User: What is the target, and where does the binder sit?

Reply: The target is ribosomal silencing factor RsfS from Candidatus Aerophobetes. A nanobody covers a largely hydrophobic patch of strand and helix, bordered by loops. Both the structures and the binding effects are computed predictions, and may be mistaken.

User: The target sequence is: MRISRRKRDLIPKRLIKDAIKIVEDKKAKDIVLLNLKEISTITDYFIICGGESSLHMRSIAQELEENLSKQGVTLLNPKDFMNNRWILLDFGSIVVHIFSQAGRDFYQLERLWADAGKTIVSDQ

The starting nanobody, numbered sequentially along its chain, is: QVQLVESGGGLVQAGDSLRLACAASGIGSKAPLMGWFRQAPGKEREYIARIERKDDKAYYADSVKGRYTISRDNAKNTAYLQMNSLKPEDTANYYCAALVYFKYSWYGEFTIYWGQGTQVTVSS

A model of the two together, with the target as the first chain:
């Protein structure tokens, strides 16, 4: 049985909206959404944002994991919330990247998908 | 110690072909994604192409589509860039990048490595 294209698109949109609201409410910096549909087999979307400290980055990650878990969305990768440069949360159709400013500048993750549709959610 | 080493650059005439290689060493697993970028003097680094380990799926920037082909040898952890019908505007330093990301990995490893570049010069 085939799931229609329209039904699959709607499921990720709700997850994206919820994840973006969580990171916004936690005051994440420079929130960017990358659309990887049609240009990657890794996932459908990246949400990339910054934290001002390792404690701030951990707070964002914990809120994402706790809130999305209550909605039945399971974190698929091992927790590494103690990383002070780059925390990655893989929720399947979306992957959330939380960087320190130094980590964001060093890794330049967004350049690997420069051809992706990009939505700037906040630009502090 | 992880290293990405680009090779195959040089001076060629317009219309010529050139093949670049990027050998990744020190990575304990095969990189899920490798990519090529270029930087001309006074310009920002430009995305060219990337290839995913899964199904060897390749993606290209519009500026090189139809002229460049990216491929990989997973046994050697090496990416290749075949560049045909070269133009003087293709003159740049060409950089390789490798993304290490293992979805569902016990360690959740995620990072990006960049090479130091190989020069390609295309004369009229």
């Amino acid at each position: 049985m085939r799931i229609s294209r329209r039904k699959r698109d709607l499921i990720p949109k709700r997850l994206i909206k919820d994840a973006i609201k969580i990171v916004e409410d936690k005051k994440a910096k420079d929130i960017v959404l990358l659309n990887l549909k049609e240009i990657s087999t890794i996932t459908d979307y990246f949400i990339i944002c910054g934290g001002e400290s390792s404690l701030h980055m951990r707070s964002i990650a914990q809120e994402l994991e706790e809130n999305l878990s209550k909605q039945g969305v399971t974190l698929l990768n091992p927790k590494d919330f103690m990383n002070n440069r780059w925390i990655l949360l893989d929720f399947g159709s979306i992957v959330v990247h939380i960087f320190s400013q130094a980590g964001r500048d060093f890794y330049q993750l967004e350049r690997l998908w420069a051809d992706a549709g990009k939505t700037i959610v906040s630009d502090q | 110690q992880v290293q990405l080493v680009e090779s195959g650059g040089g001076l060629v005439q317009a219309g010529d072909s050139l093949r670049l290689a990027c050998a990744a060493s020190g990575i304990g697993s095969k990189a899920p994604l490798m990519g090529w970028f270029r930087q001309a003097p006074g310009k920002e680094r430009e995305y060219i192409a990337r290839i995913e380990r899964k199904d060897d799926k390749a993606y290209y920037a519009d500026s090189v589509k139809g002229r460049y082909t990216i491929s990989r040898d997973n046994a050697k952890n090496t990416a290749y860039l075949q560049m045909n019908s070269l133009k003087p505007e293709d003159t740049a330093n060409y950089y390789c990048a490798a993304l290490v990301y293992f979805k569902y990995s016990w360690y959740g490893e995620f990072t990006i490595y960049w090479g130091q570049g190989t020069q390609v010069t295309v004369s009229s």

The first trial combines E52L in CDR2 with I112F in CDR3. E52 hydrogen-bonds to target S40 and T41, while I112 packs against target W86, Y107, L109 and L112. What happens?

Reply: The pair is strongly disfavored by the calculation, and no reliable pose emerges. Lost hydrogen bonds or crowding by phenylalanine could be responsible. The starting design remains the reference.

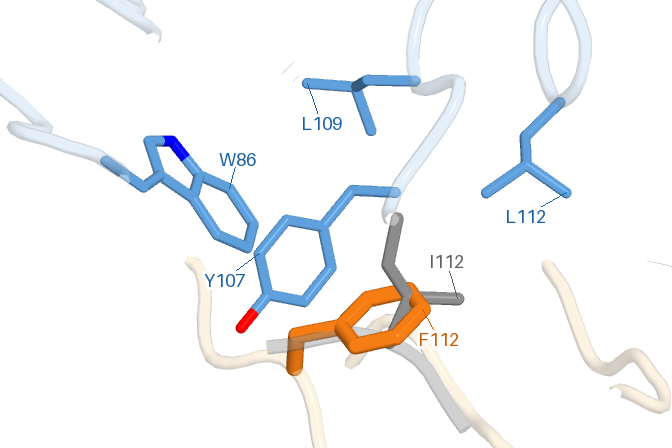
I112F beside target W86, Y107, L109 and L112, with the old side chain gray, the new one orange and target residues blue. The close-ups each come from a single predicted structure, whose polar contacts are dashed; the text goes by what most predictions agree on, which may be fewer bonds.

User: What about I112V alone, among those same four target residues?

Reply: It is predicted to bind more tightly and becomes the reference. Valine keeps contact with target W86 and L112. Fewer contacts do not explain a gain, though a smaller hydrophobic group may fit more comfortably.

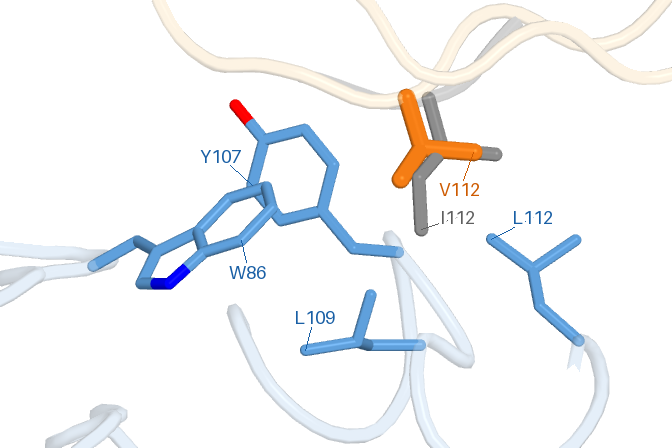
I112V with target W86, Y107, L109 and L112.

User: Next come F110W and T111S in CDR3. F110 rests on target W86 and L88, and T111 grazes target W86 and Y107.

Reply: Computed binding goes up, and both substitutions are carried forward. W110 additionally reaches target I42, F46 and H97, while S111 stays peripheral. Binder E109 gains a hydrogen bond to target N83, and binder Y101 loses one to target D90. The larger ring plausibly covers more hydrophobic surface, but neither substitution can be credited alone.

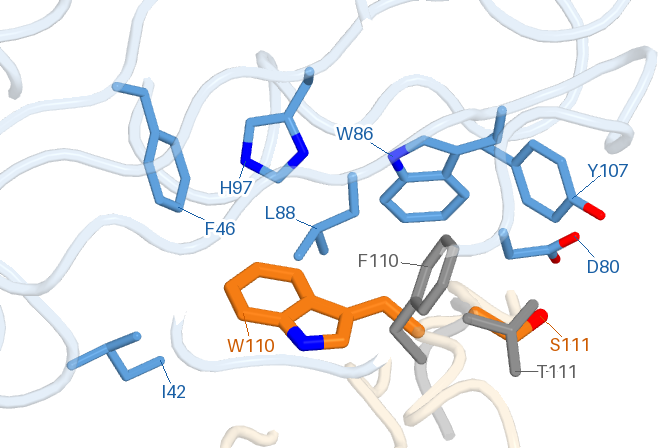
F110W and T111S with target I42, F46, W86, L88, H97 and Y107.

User: In CDR2, Y59 lies against target I39 and S40 and hydrogen-bonds to the S40 backbone. How does Y59S fare?

Reply: Predicted binding is about the same, so the reference stands. Serine only brushes target I39 and D115, but binder K57 now packs against target I39, perhaps compensating.

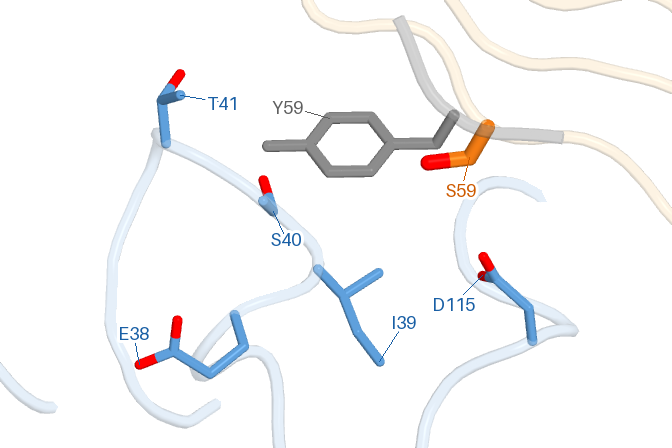
Y59S with target I39, S40 and D115.

User: And E52S? The glutamate hydrogen-bonds to target S40 and T41, including the T41 backbone.

Reply: This is predicted to stabilize the complex and joins the reference. The pose shifts: S52 hydrogen-bonds to the backbone of target E38 and packs against target I39. Binder L33 also reaches I39, binder Y47 bonds to target D115, and binder R50 trades the target's I39 backbone for that of A116. A short, uncharged side chain may let the nanobody settle differently against this loop.

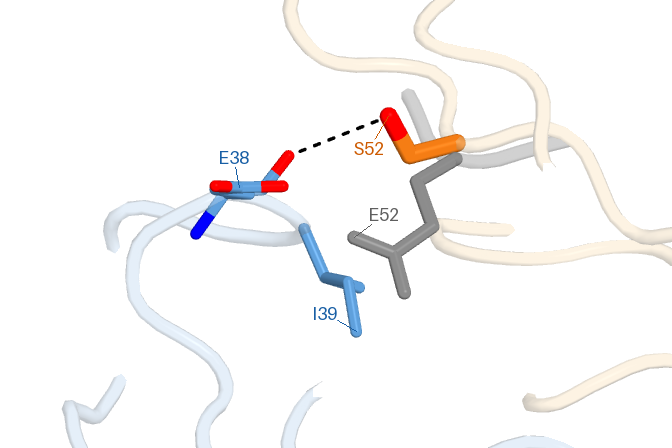
E52S with target E38 and I39, the old binder laid onto the new pose.

User: In that pose, binder W110 contacts target L36, I42, T43, F46 and V95. What does W110V do?

Reply: The variant is expected to be a much weaker binder, with no dependable pose. Valine is probably too small to span the surface that the ring covers. Tryptophan stays.

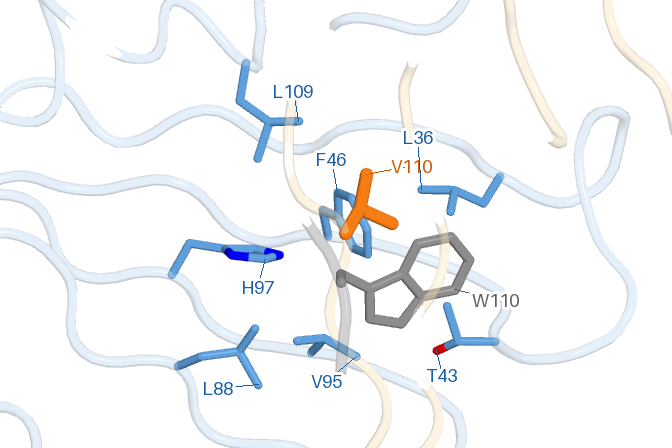
W110V laid onto the earlier pose, with target L36, T43, F46 and V95.

User: K57 in CDR2 only skims target E38. What about K57S?

Reply: Computed binding goes down, so lysine is kept. Serine has no lasting target contact, binder Y47 loses target D115, and binder S52 loses target I39. The lysine's charge may help near acidic E38, although so faint a contact hardly explains the result.

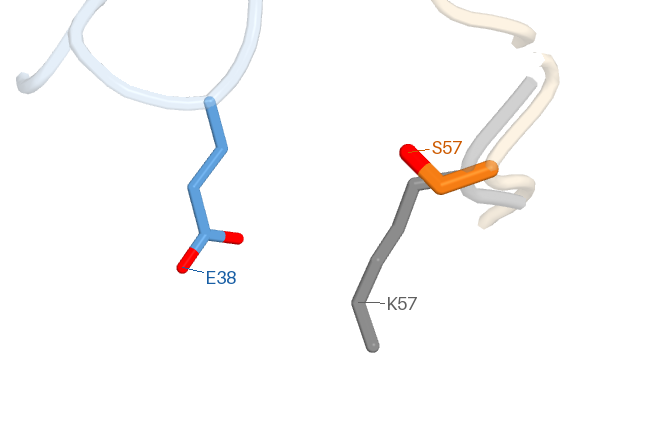
K57S beside target E38.

User: Suppose A97L and Y101N are combined in CDR3. A97 is in marginal contact with target L112, and Y101 packs against target I42.

Reply: Together they are predicted to destabilize the complex greatly, and neither is kept. The pose is uncertain. Leucine might crowd the interface, or asparagine might cover I42 poorly; this trial cannot separate the two.

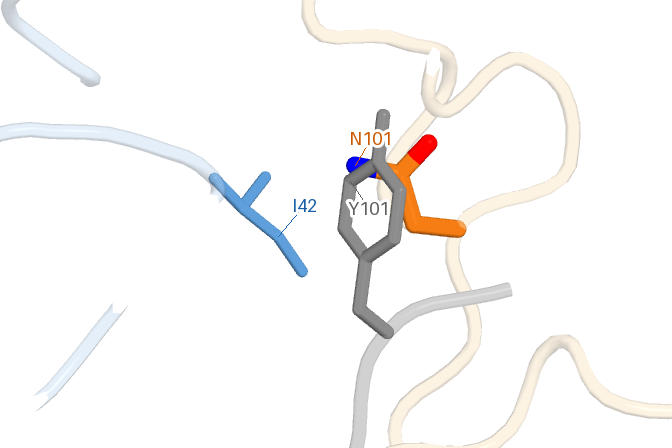
Y101N beside target I42.

User: Binder Y59 now hydrogen-bonds to target E38 and rests against D115 and A116. How does Y59F compare?

Reply: The calculation has no clear preference, and tyrosine stays. Phenylalanine packs against target E38 without the hydrogen bond, while binder W110 picks up target L88. Given the serine result too, this position appears tolerant.

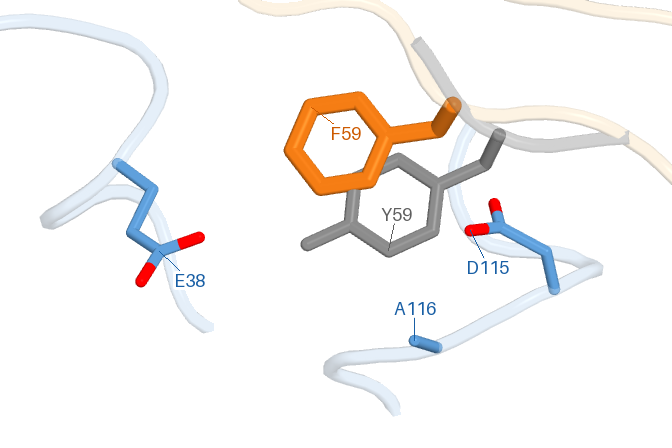
Y59F with target E38, D115 and A116.

User: What about G35R in CDR1 with W110F? G35 just grazes target L112, and W110 covers the patch around target F46.

Reply: The calculation heavily disfavors the pair and finds no convincing pose, so the reference holds. Arginine may not fit where glycine sits. Phenylalanine at 110 supports a pose in the starting design, but could be inadequate in the shifted one.

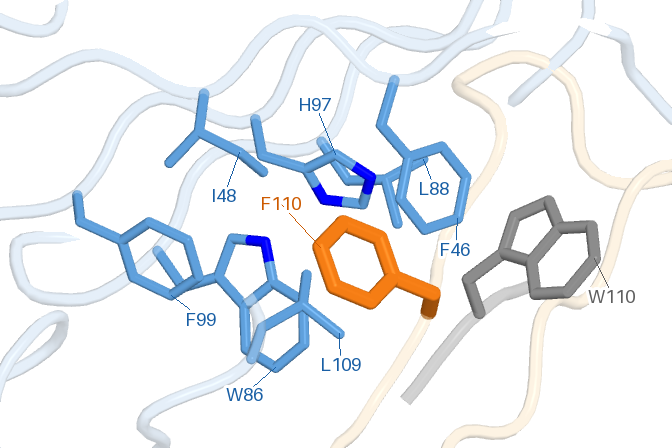
W110F laid onto the earlier pose, with target F46, W86, L88 and H97.

User: K54 in CDR2 hydrogen-bonds to the backbone of target K37 and lies along E38, I39 and T41. What follows from K54S?

Reply: Computed binding hardly moves, and the reference is unchanged. Serine makes no steady contact, and binder S52 loses its bond to target E38. These loop contacts seem to contribute less than their appearance suggests.

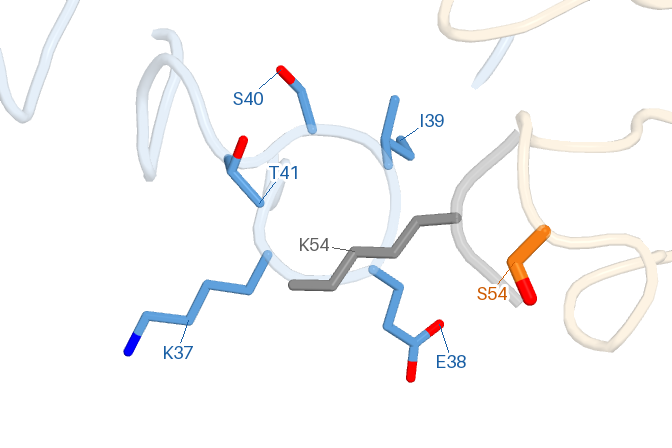
K54S with target K37, E38, I39 and T41.

User: R50, also in CDR2, forms a salt bridge with target D115 and hydrogen-bonds to the backbone of target L112 and A116. What about R50L?

Reply: It is predicted to bind far more weakly, with no trustworthy pose, so arginine stays. Leucine offers neither positive charge nor side-chain hydrogen-bond donors, which probably leaves those target groups without a partner.

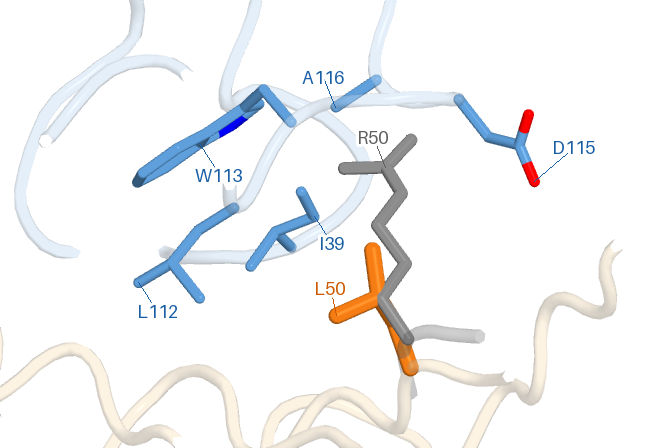
R50L with target L112, D115 and A116.

User: L99 in CDR3 packs against target F46. How does L99E do?

Reply: Computed binding falls sharply, and no pose is well defined. Burying a carboxylate against a hydrophobic surface is likely to be costly. The reference keeps leucine.

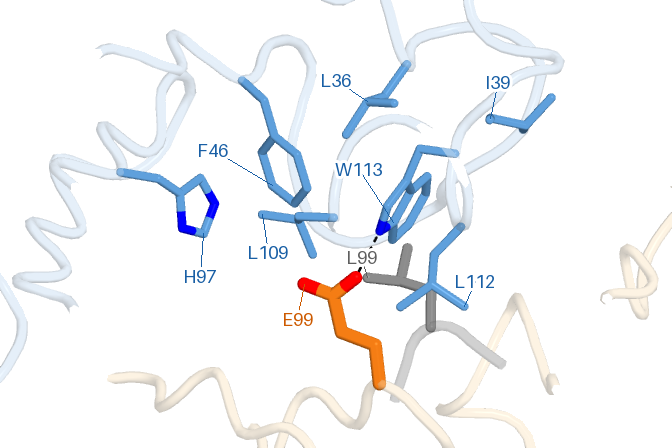
L99E with target L36, F46, L109 and W113.

User: P32 in CDR1 lightly touches target I39 and S40. What does P32F change?

Reply: Predicted binding stays roughly level, so proline remains. Phenylalanine packs against target I39, S40 and I42, and binder W110 gains a hydrogen bond to target T43. However, W110 loses target V95 and binder R50 loses its bond to target A116, so gains and losses may cancel.

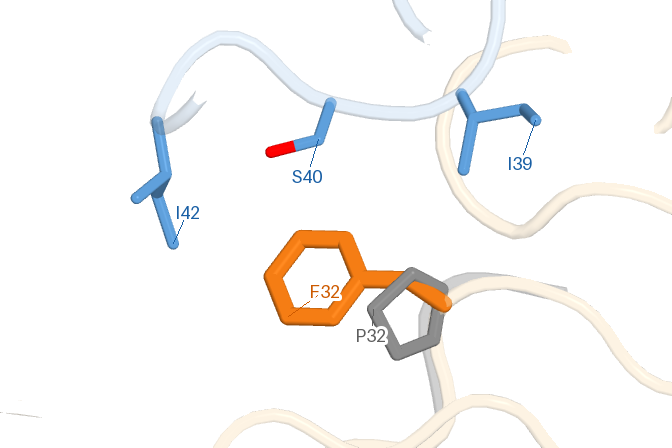
P32F with target I39, S40 and I42.

User: Take L33A in CDR1 with S111G in CDR3. L33 contacts target I39, L112 and W113, while S111 brushes target W86.

Reply: This is expected to be a far weaker binder, with an unresolved pose, and is set aside. Alanine could leave a hydrophobic gap and glycine could loosen the loop, but their shares are unknown.

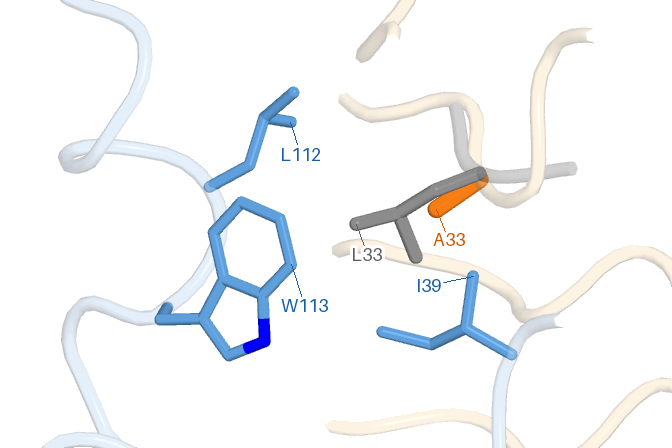
L33A laid onto the earlier pose, with target I39, L112 and W113.

User: And P32T with R50H? P32 skims target I39 and S40, while R50 holds target D115 and the nearby backbone.

Reply: The pair is predicted to destabilize the complex severely and is dropped. T32 packs against target S40, and H50 only grazes target I39. A new salt bridge from binder E44 to target R111 does not make up the difference. Losing arginine's bonds is the likely cause, consistent with R50L, though threonine may contribute.

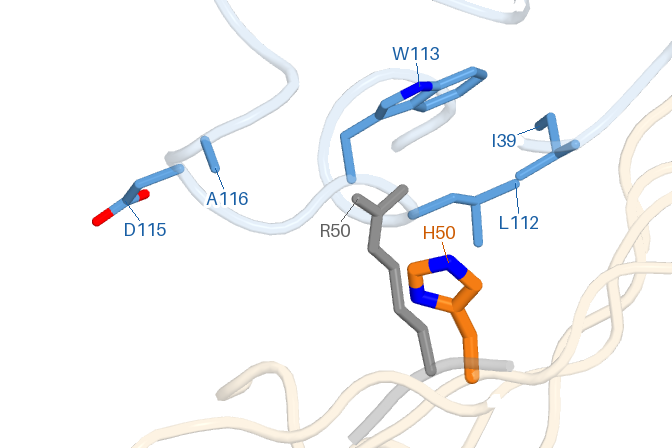
R50H with target I39, L112, D115 and A116.

User: In CDR3, W106 rests on target P78 and S111 sits at the edge of target W86. What about W106F with S111L?

Reply: Computed binding goes down, so neither is adopted. L111 packs against target W86, but F106 has no stable contact. The lost ring-on-proline packing may outweigh the gain, or leucine may itself be unhelpful.

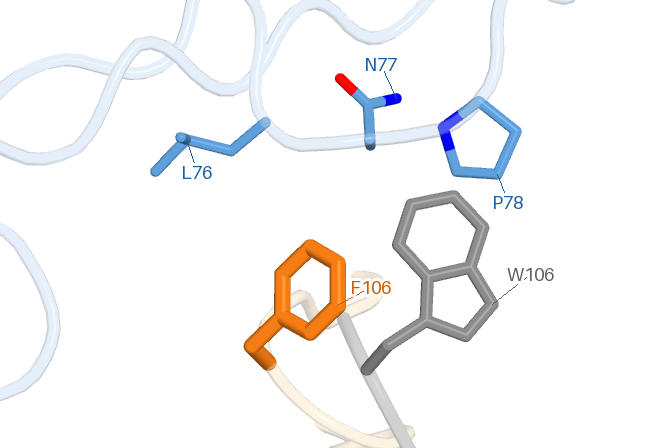
W106F with target L76, N77 and P78.

User: What does L99G do to the leucine that packs against target F46?

Reply: The variant is predicted to bind much more weakly, with no credible pose, and is not kept. Glycine probably leaves a cavity and makes the backbone more flexible. Together with L99E, this suggests a need for hydrophobic bulk.

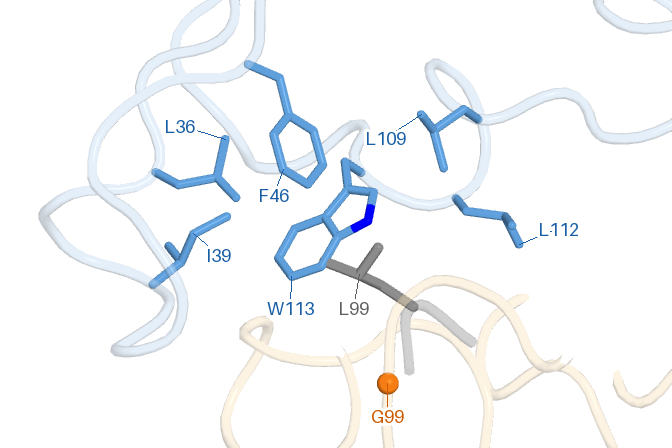
L99G with target L36, F46, L109 and W113.

User: Which design comes out best, and what does this target want?

Reply: The best carries E52S, F110W, T111S and I112V. It is predicted to bind far more tightly than the start, with a confidently modelled interface.

Its sequence is: QVQLVESGGGLVQAGDSLRLACAASGIGSKAPLMGWFRQAPGKEREYIARISRKDDKAYYADSVKGRYTISRDNAKNTAYLQMNSLKPEDTANYYCAALVYFKYSWYGEWSVYWGQGTQVTVSS

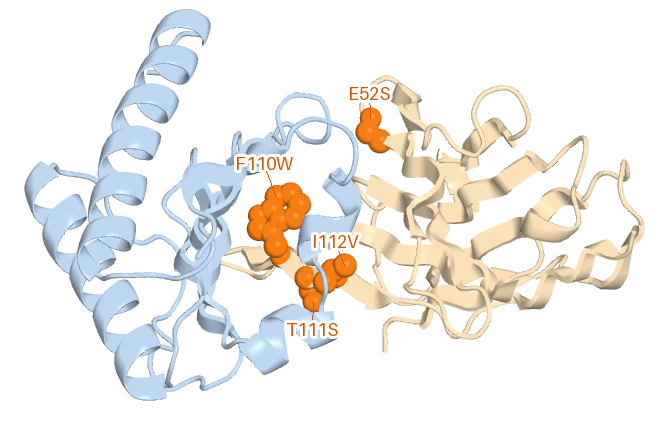
The whole final complex, target pale blue and binder pale orange, with side chains that differ from the start as orange spheres.

The predictions favor a hydrophobic core: a large aromatic at binder 110 over target L36, I42, F46 and V95, leucine at 99 against target F46, and compact valine at 112 beside target Y107 and L109. They also favor arginine at binder 50, facing target D115 and the neighboring backbone, a small serine at 52 beside target E38 and I39, and lysine over serine at 57.

Binder L33, Y101 and W106 add packing and look worth keeping, although each changes only as part of a pair. Binder positions 32, 54 and 59 tolerate the single substitutions tried. The predictions argue against replacing R50, shrinking 110 to valine, or putting an acidic residue or glycine at 99. More tentatively, they disfavor bulky side chains at binder 35, 97 and 112.